# Substitution by substitution: a nanobody against nicotinate ribosyltransferase

The target was nicotinate ribosyltransferase: MSDQVFIGHDYFNAWYVDGALKESAKPDYLNIETLMTVFPDADVYWMDDDMYDELLNGDDYPVDLRDVPLDRMRKIQ

The starting nanobody, numbered sequentially along its chain, was: QVQLQESGGGLVQAGGSLRLSCAASGSTISTNIVTWYRQAPGKQREWVATMLITGATGYASSVEGRFTLSRDNAKNTVYLQMNSLKPEDTAVYYCNLHEDGKQYWGQGTQVTVSS

A model of the two together, with the target as the first chain:
């Protein structure tokens, strides 16, 4: 697992460093494609609409990456 | 034309501090991602720290708690405050700015930490 992990979705994205949430924001402010260019070695996951609704359904991204079910997401980098 | 100029490097004893600056022209620091990298002789360049356009910061584990990013939007400059320096921090430090799918690099500034 790299030091940095990004979680992408159409509405809100997240940046984790060493398993801790550092930022969550809309794609205009935290753009996954841009971050993949800046950090080609970071792990990047994509969350479909069903997972987004299940995980976040009105809640914020988890503070701890261990609470994100990465094994159920598509790894795109 | 986007240009980045790093400054503030030098020779310092272990345990000491330095503040690096990255001044930009032709682009705006506050609306772009700014990253510090470093490269020691014979080693690959490594990520040090990043400031997102939101102002959120992240650090490599080797520097977390010792290094701090900040920015001065009026001077169009990002700073890297480096405290509790170790000989392992010896490297050329590079500022990187990502704007519209393009990356821009400064020439680098040498940091040397003596034991």
């Amino acid at each position: 697992m790299s030091d940095q992990v990004f979680i992408g979705h159409d509405y809100f994205n997240a940046w984790y460093v060493d398993g801790a949430l550092k930022e969550s924001a809309k794609p205009d402010y935290l753009n996954i494609e841009t971050l993949m260019t800046v950090f080609p070695d970071a792990d990047v996951y994509w969350m479909d609409d069903d997972m987004y609704d299940e995980l976040l359904n009105g809640d914020d991204y988890p503070v701890d990456l261990r609470d994100v079910p990465l094994d159920r997401m598509r790894k795109i980098q | 034309q986007v240009q980045l100029q790093e400054s503030g490097g030098g020779l310092v004893q272990a345990g000491g501090s330095l503040r690096l600056s990255c001044a930009a022209s032709g682009s705006t620091i506050s609306t772009n991602i700014v990253t510090w990298y470093r490269q020691a002789p014979g080693k690959q360049r490594e990520w040090v720290a990043t400031m997102l356009i939101t102002g959120a910061t992240g650090y490599a584990s080797s520097v977390e708690g010792r290094f701090t990013l900040s920015r001065d939007n009026a001077k169009n400059t990002v700073y890297l405050q480096m405290n509790s320096l170790k000989p392992e921090d010896t490297a050329v430090y590079y500022c990187n700015l990502h704007e519209d799918g393009k990356q821009y690099w400064g020439q680098g500034t040498q940091v040397t930490v003596s034991s």

All structures and binding outcomes here are computed predictions, not measurements.

## 1. I33->V + L52->N + T54->S

Predicted binding was reduced by I33->V + L52->N + T54->S, so the starting design remained the running best. In the binder's CDR2 loop, L52 had rested against target W15, E23 and L30, while T54 hydrogen-bonded to E23. CDR1's I33 had only grazed the target. The mutant could not be placed reliably. Polar asparagine may have suited the greasy W15 and L30 poorly, but its effect was not isolated.

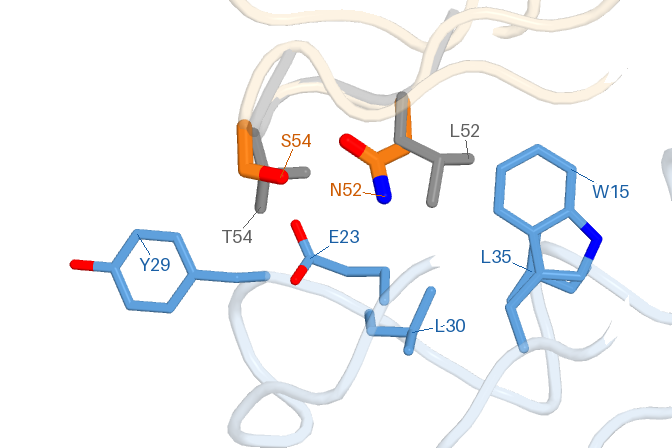
L52->N + T54->S overlaid on the earlier pose, with old side chains gray, new ones orange, and target W15, E23, Y29, L30 and L35 blue. Dashes in these pictures mark polar contacts in a single prediction; the text counts only contacts that most of the models share.

## 2. L52->I

L52->I outperformed the start in silico and became the running best. Isoleucine touched the same target residues, W15, E23 and L30. The gains came elsewhere: binder I33 settled against target L35, and framework W47 reached target S2. Branching closer to the backbone may have adjusted the nanobody's seating while keeping the patch hydrophobic.

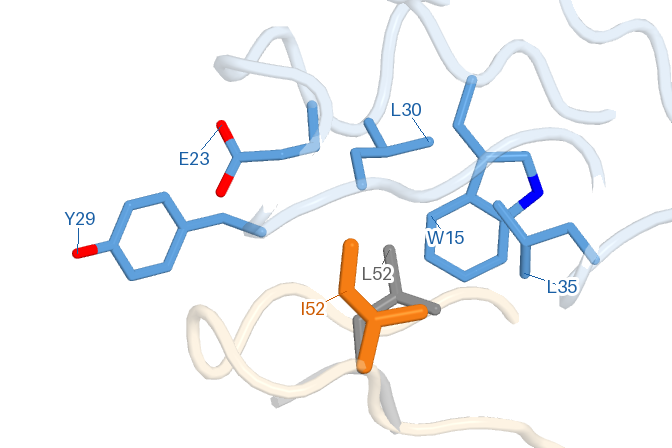
L52->I beside target W15, E23, Y29, L30 and L35.

## 3. Y59->H

Y59->H was predicted to be neutral and was not kept. The CDR2 tyrosine had skimmed target S2 and V17, and histidine skimmed only V17. Such a peripheral ring probably had little to contribute either way.

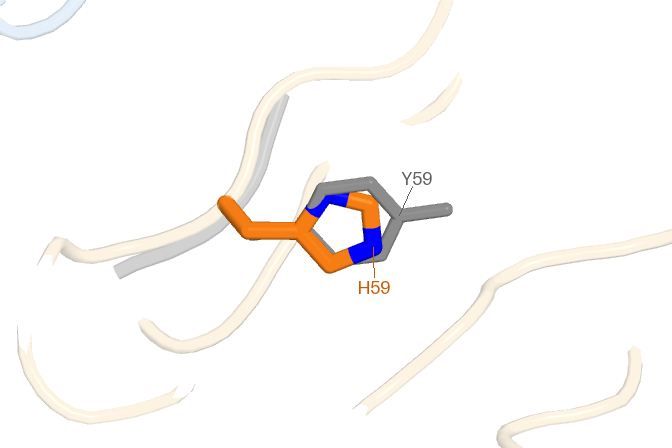
Y59->H, with no target residue near enough to be drawn.

## 4. I52->V + T57->S + G58->R

The calculation strongly disfavored I52->V + T57->S + G58->R. Binder I52 had leaned on target W15, E23 and L30, with T57 lightly touching target W15 and K22, and G58 just reaching W15 and V17. No dependable complex emerged. A long, charged arginine may not have fitted where glycine sat, though the other substitutions could share the blame.

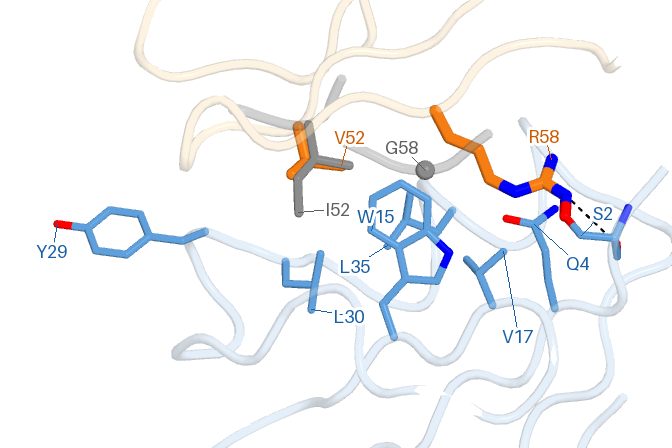
I52->V + G58->R with target Q4, W15, V17, L30 and L35.

## 5. I33->V + I53->P + Q103->N

Predicted binding was essentially unchanged by I33->V + I53->P + Q103->N, and the running best stood. Binder V33 kept target L35 and added V38. However, proline loosened CDR2's contact with target Y29, and the shorter N103 in CDR3 lost a faint touch on target T37. Gains and losses may have cancelled.

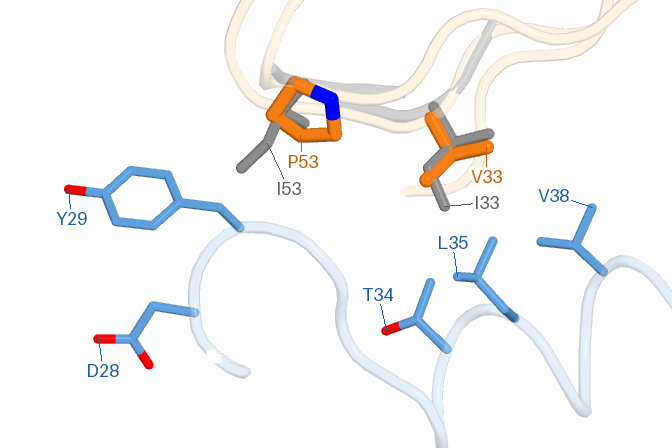
I33->V + I53->P with target D28, Y29, T34, L35 and V38.

## 6. T54->W

T54->W was predicted to be highly deleterious. Threonine had hydrogen-bonded to target E23 and nestled against both E23 and Y29. With tryptophan, the binding geometry became uncertain. A small hydroxyl group is a good partner for a carboxylate, so its removal, the bulk of the indole, or both probably mattered.

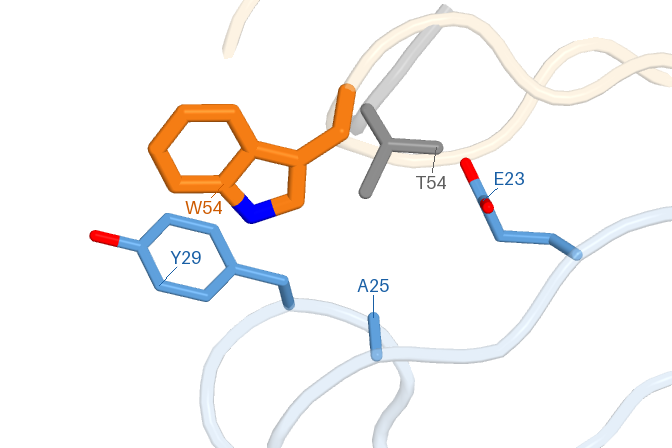
T54->W overlaid on the earlier pose, near target E23, A25 and Y29.

## 7. T50->S + I52->L + G58->Q

The mutant T50->S + I52->L + G58->Q underperformed badly in silico. CDR2's T50 had lain against the target's aromatic W15 and F39, and serine lacks its methyl group. Leucine undid the earlier gain at position 52, and glutamine added bulk near target W15 and V17. Any of these could have contributed, and there was no trustworthy structure to inspect.

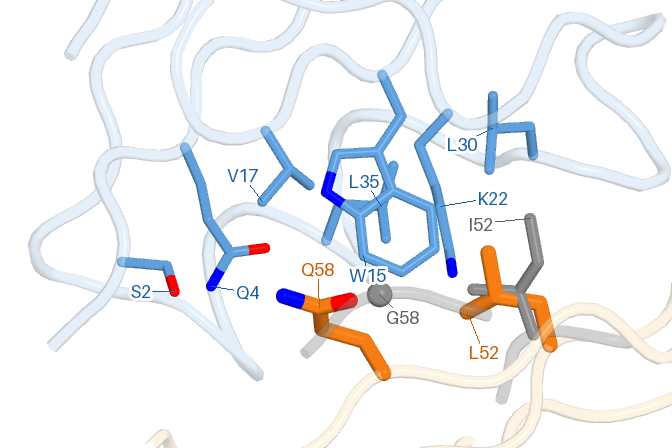
I52->L + G58->Q with target W15, V17, K22, L30 and L35.

## 8. T50->N + I53->R + Y59->V

T50->N + I53->R + Y59->V was expected to hurt binding severely. Binder T50 had met target W15 and F39, and I53 had met target Y29, whereas Y59 was marginal. The mutant found no convincing placement. Offering those aromatic rings more polar partners is a plausible cause, though not a demonstrated one.

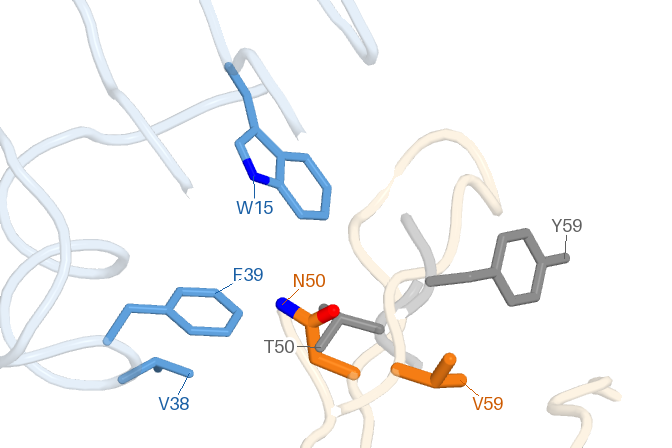
T50->N + Y59->V with target W15, V38 and F39.

## 9. I33->V

On its own, I33->V improved predicted binding, and it joined L52->I in the running best. Isoleucine had contacted L35 on a target helix, while valine engaged both T34 and L35. Binder H98 also gained target T37, suggesting that the smaller side chain let the helix sit more snugly. The gain came despite binder E64 approaching the similarly charged target D18. In hindsight, the other substitutions in mutant 5 probably masked this benefit.

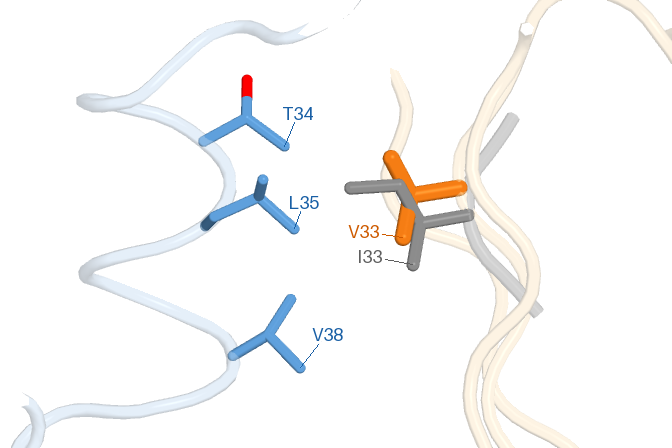
I33->V beside target T34, L35 and V38.

## 10. T54->Y + G58->Q + H98->Y

Predicted binding was sharply reduced by T54->Y + G58->Q + H98->Y. Binder T54 had hydrogen-bonded to target E23, and CDR3's H98 to target T37, while G58 lay at the edge of target W15. Every replacement was larger, and the complex could not be modelled with confidence. Crowding and lost hydrogen bonds are both reasonable suspects.

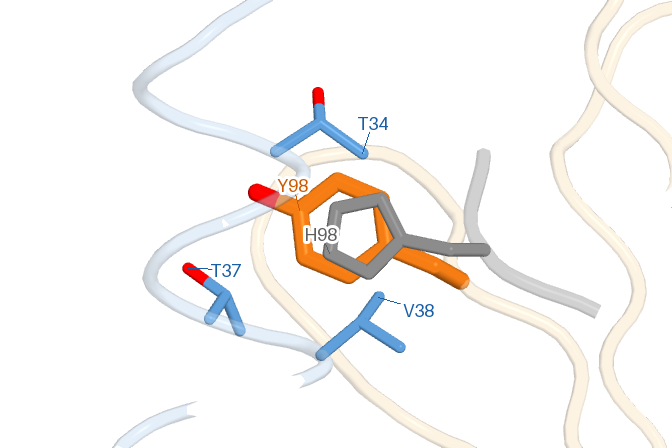
H98->Y beside target T34, T37 and V38.

## 11. I52->L + I53->P + Q103->N

I52->L + I53->P + Q103->N was heavily disfavored by the calculation. By now binder I52 reached target L35 as well as W15, E23 and L30. Leucine lost L35, and so did binder V33. Meanwhile P53 let go of target Y29, and N103 lost the slight contact with target T37. The combined loss of nonpolar contact probably explains the drop.

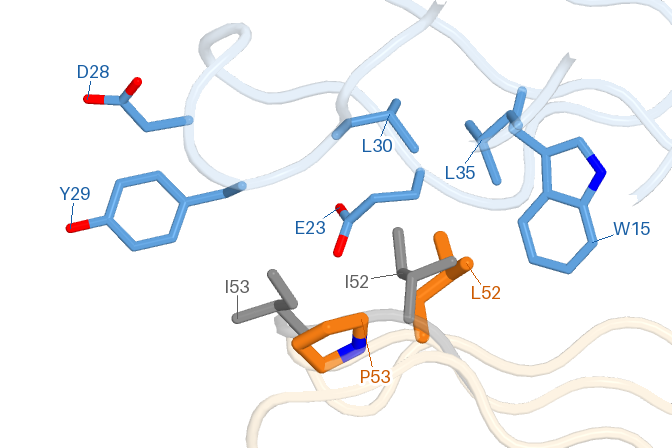
I52->L + I53->P with target W15, E23, Y29, L30 and L35.

## 12. A56->V

A56->V underperformed the running best by a wide margin in silico. The CDR2 alanine had touched target E23, and valine added K22. Other contacts appeared too, including a hydrogen bond from binder S61 to target S2. Yet binder V33 lost target L35, and T54 lost its close packing against E23. The extra bulk may have shifted the nanobody away from contacts worth more than those it gained.

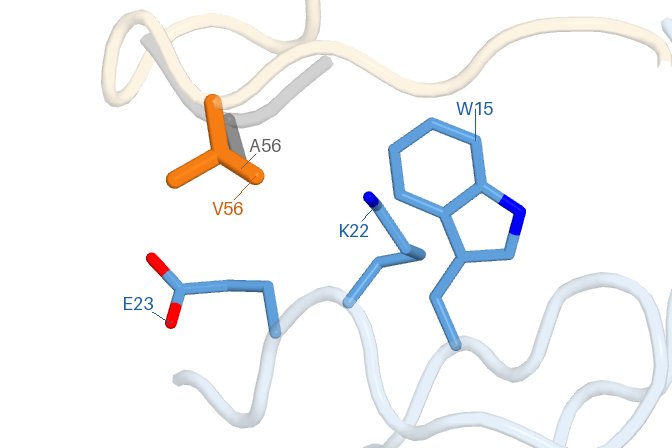
A56->V beside target W15, K22 and E23.

## 13. I52->V + I53->V + H98->I

The calculation favored I52->V + I53->V + H98->I, and all three were carried into the running best. Binder V52 gave up target E23 but held the hydrophobic W15, L30 and L35, while V53 only brushed target Y29. I98 sacrificed histidine's hydrogen bond to target T37 but spread across T34, T37 and V38. Binder T35 also gained target V38, and binder Q103 closed in on T37.

Broader nonpolar coverage of the helix may have driven the gain, although no substitution was isolated. The result also suggests that V52 was not the main problem in mutant 4.

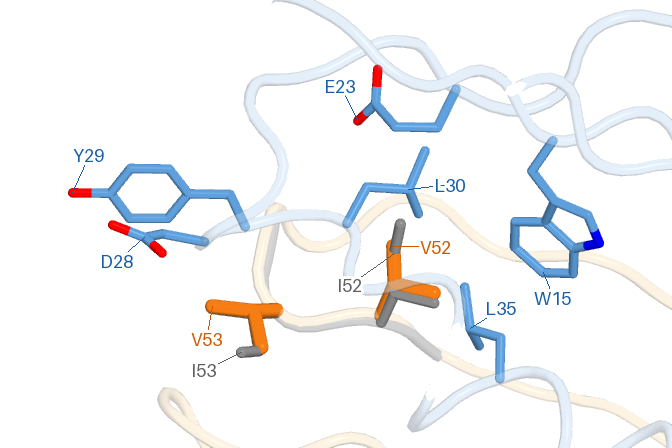
I52->V + I53->V with target W15, E23, Y29, L30 and L35.

## 14. A56->T

A56->T was predicted to be strongly deleterious. Threonine retained alanine's contact with target E23 and even added a hydrogen bond to it, but binder V52 lost target L35. As with valine, a branched residue at position 56 came with a lost L35 contact elsewhere, which suggests that size mattered more here than polarity.

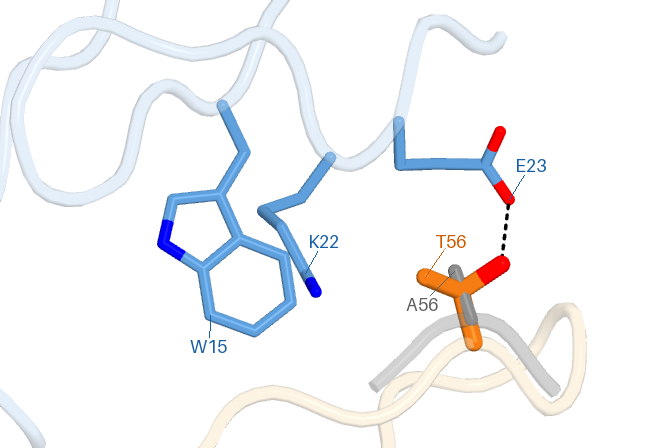
A56->T beside target W15, K22 and E23.

## 15. T50->M + V53->F + T57->E

With T50->M + V53->F + T57->E, predicted binding was greatly reduced. Binder T50 had sat against target W15, V53 had grazed Y29, and T57 had grazed W15 and K22. No reliable arrangement was found for the mutant. Three larger side chains may have overfilled the CDR2 face, outweighing any attraction between glutamate and target K22.

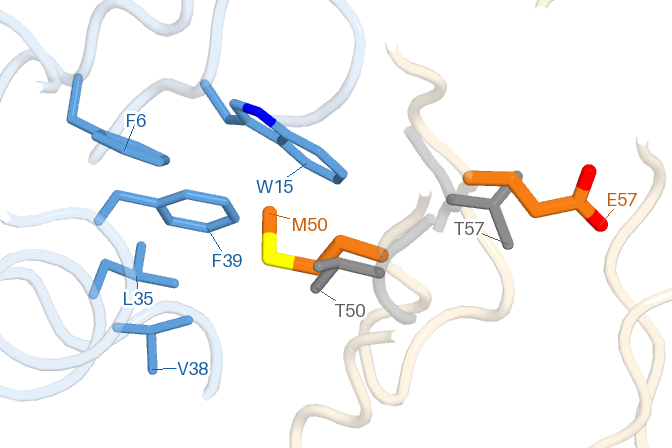
T50->M + T57->E with target F6, W15, L35, V38 and F39.

## 16. T57->P

T57->P was expected to hurt binding badly. Threonine's glancing contacts with target W15 and K22 do not explain so large an effect, and the mutant had no well-defined placement. Proline removes a backbone NH and restricts the chain's angles, so it may have distorted CDR2.

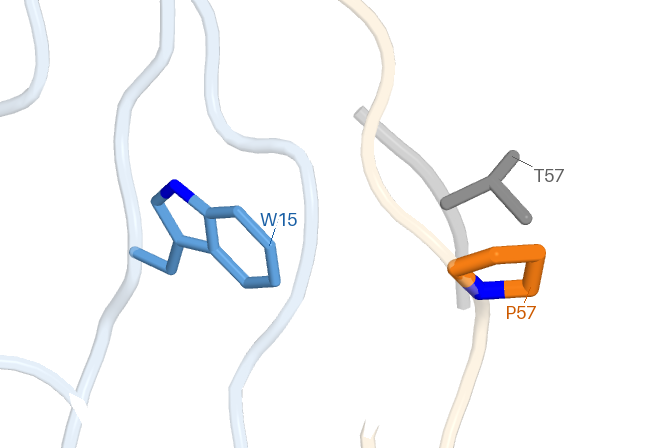
T57->P beside target W15.

## 17. A56->S + I98->N + Q103->Y

In silico, A56->S + I98->N + Q103->Y underperformed severely. Binder A56 had contacted target E23, I98 had covered target T34, T37 and V38, and Q103 had adjoined T37. The new complex was too uncertain to interpret. Asparagine probably matched the helix's methyl groups poorly, though enlarging positions 56 and 103 may also have contributed.

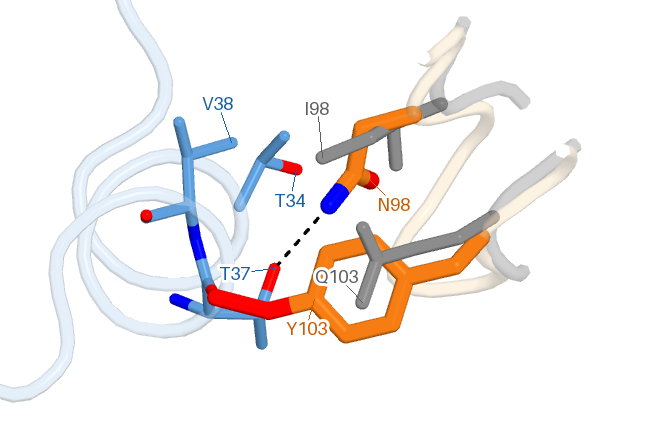
I98->N + Q103->Y with target T34, T37 and V38.

## What this target wants from a binder

The overall best was mutant 13, which carried I33->V + L52->V + I53->V + H98->I relative to the start. Its predicted binding was greatly improved over the starting nanobody's, and its interface was confidently modelled.

Its sequence was: QVQLQESGGGLVQAGGSLRLSCAASGSTISTNVVTWYRQAPGKQREWVATMVVTGATGYASSVEGRFTLSRDNAKNTVYLQMNSLKPEDTAVYYCNLIEDGKQYWGQGTQVTVSS

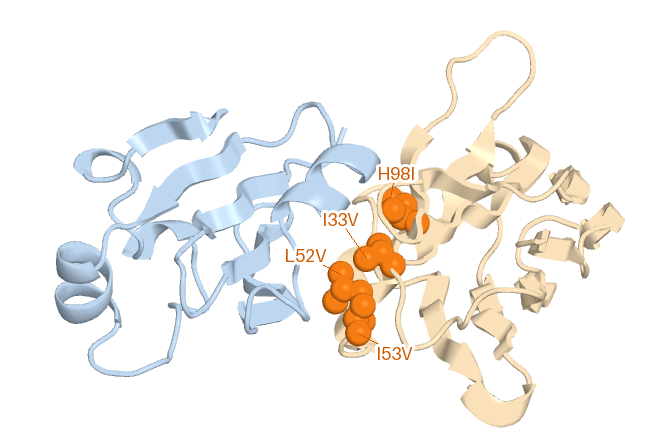
The whole final complex, with the target pale blue, the binder pale orange and side chains that differ from the start as orange spheres.

The predictions favored compact, branched hydrophobic side chains on the binder: V33 against target T34 and L35, valine or isoleucine rather than leucine at 52 against W15, L30 and L35, and I98 along T34, T37 and V38. V52 and I98 were favored only as part of a combination. Lost contact with target L35 repeatedly accompanied large predicted losses.

Small binder residues were preferred nearby, with T50 on target W15, T54 hydrogen-bonding to target E23, and A56 beside it. Binder T35 and Q103 helped cover the helix. The framework supplied contacts from positions that were never varied: W47 on target S2, Q4, V17 and F39, a backbone hydrogen bond between S61 and target S2, and a salt bridge from E64 to target K22.

The calculation disfavored tryptophan at binder position 54, valine or threonine at 56, and proline at 57. Every mutant that replaced T50 or G58 also fared much worse, though always alongside other substitutions. Overall, the predictions favored a compact CDR2 and close nonpolar contact with the target helix.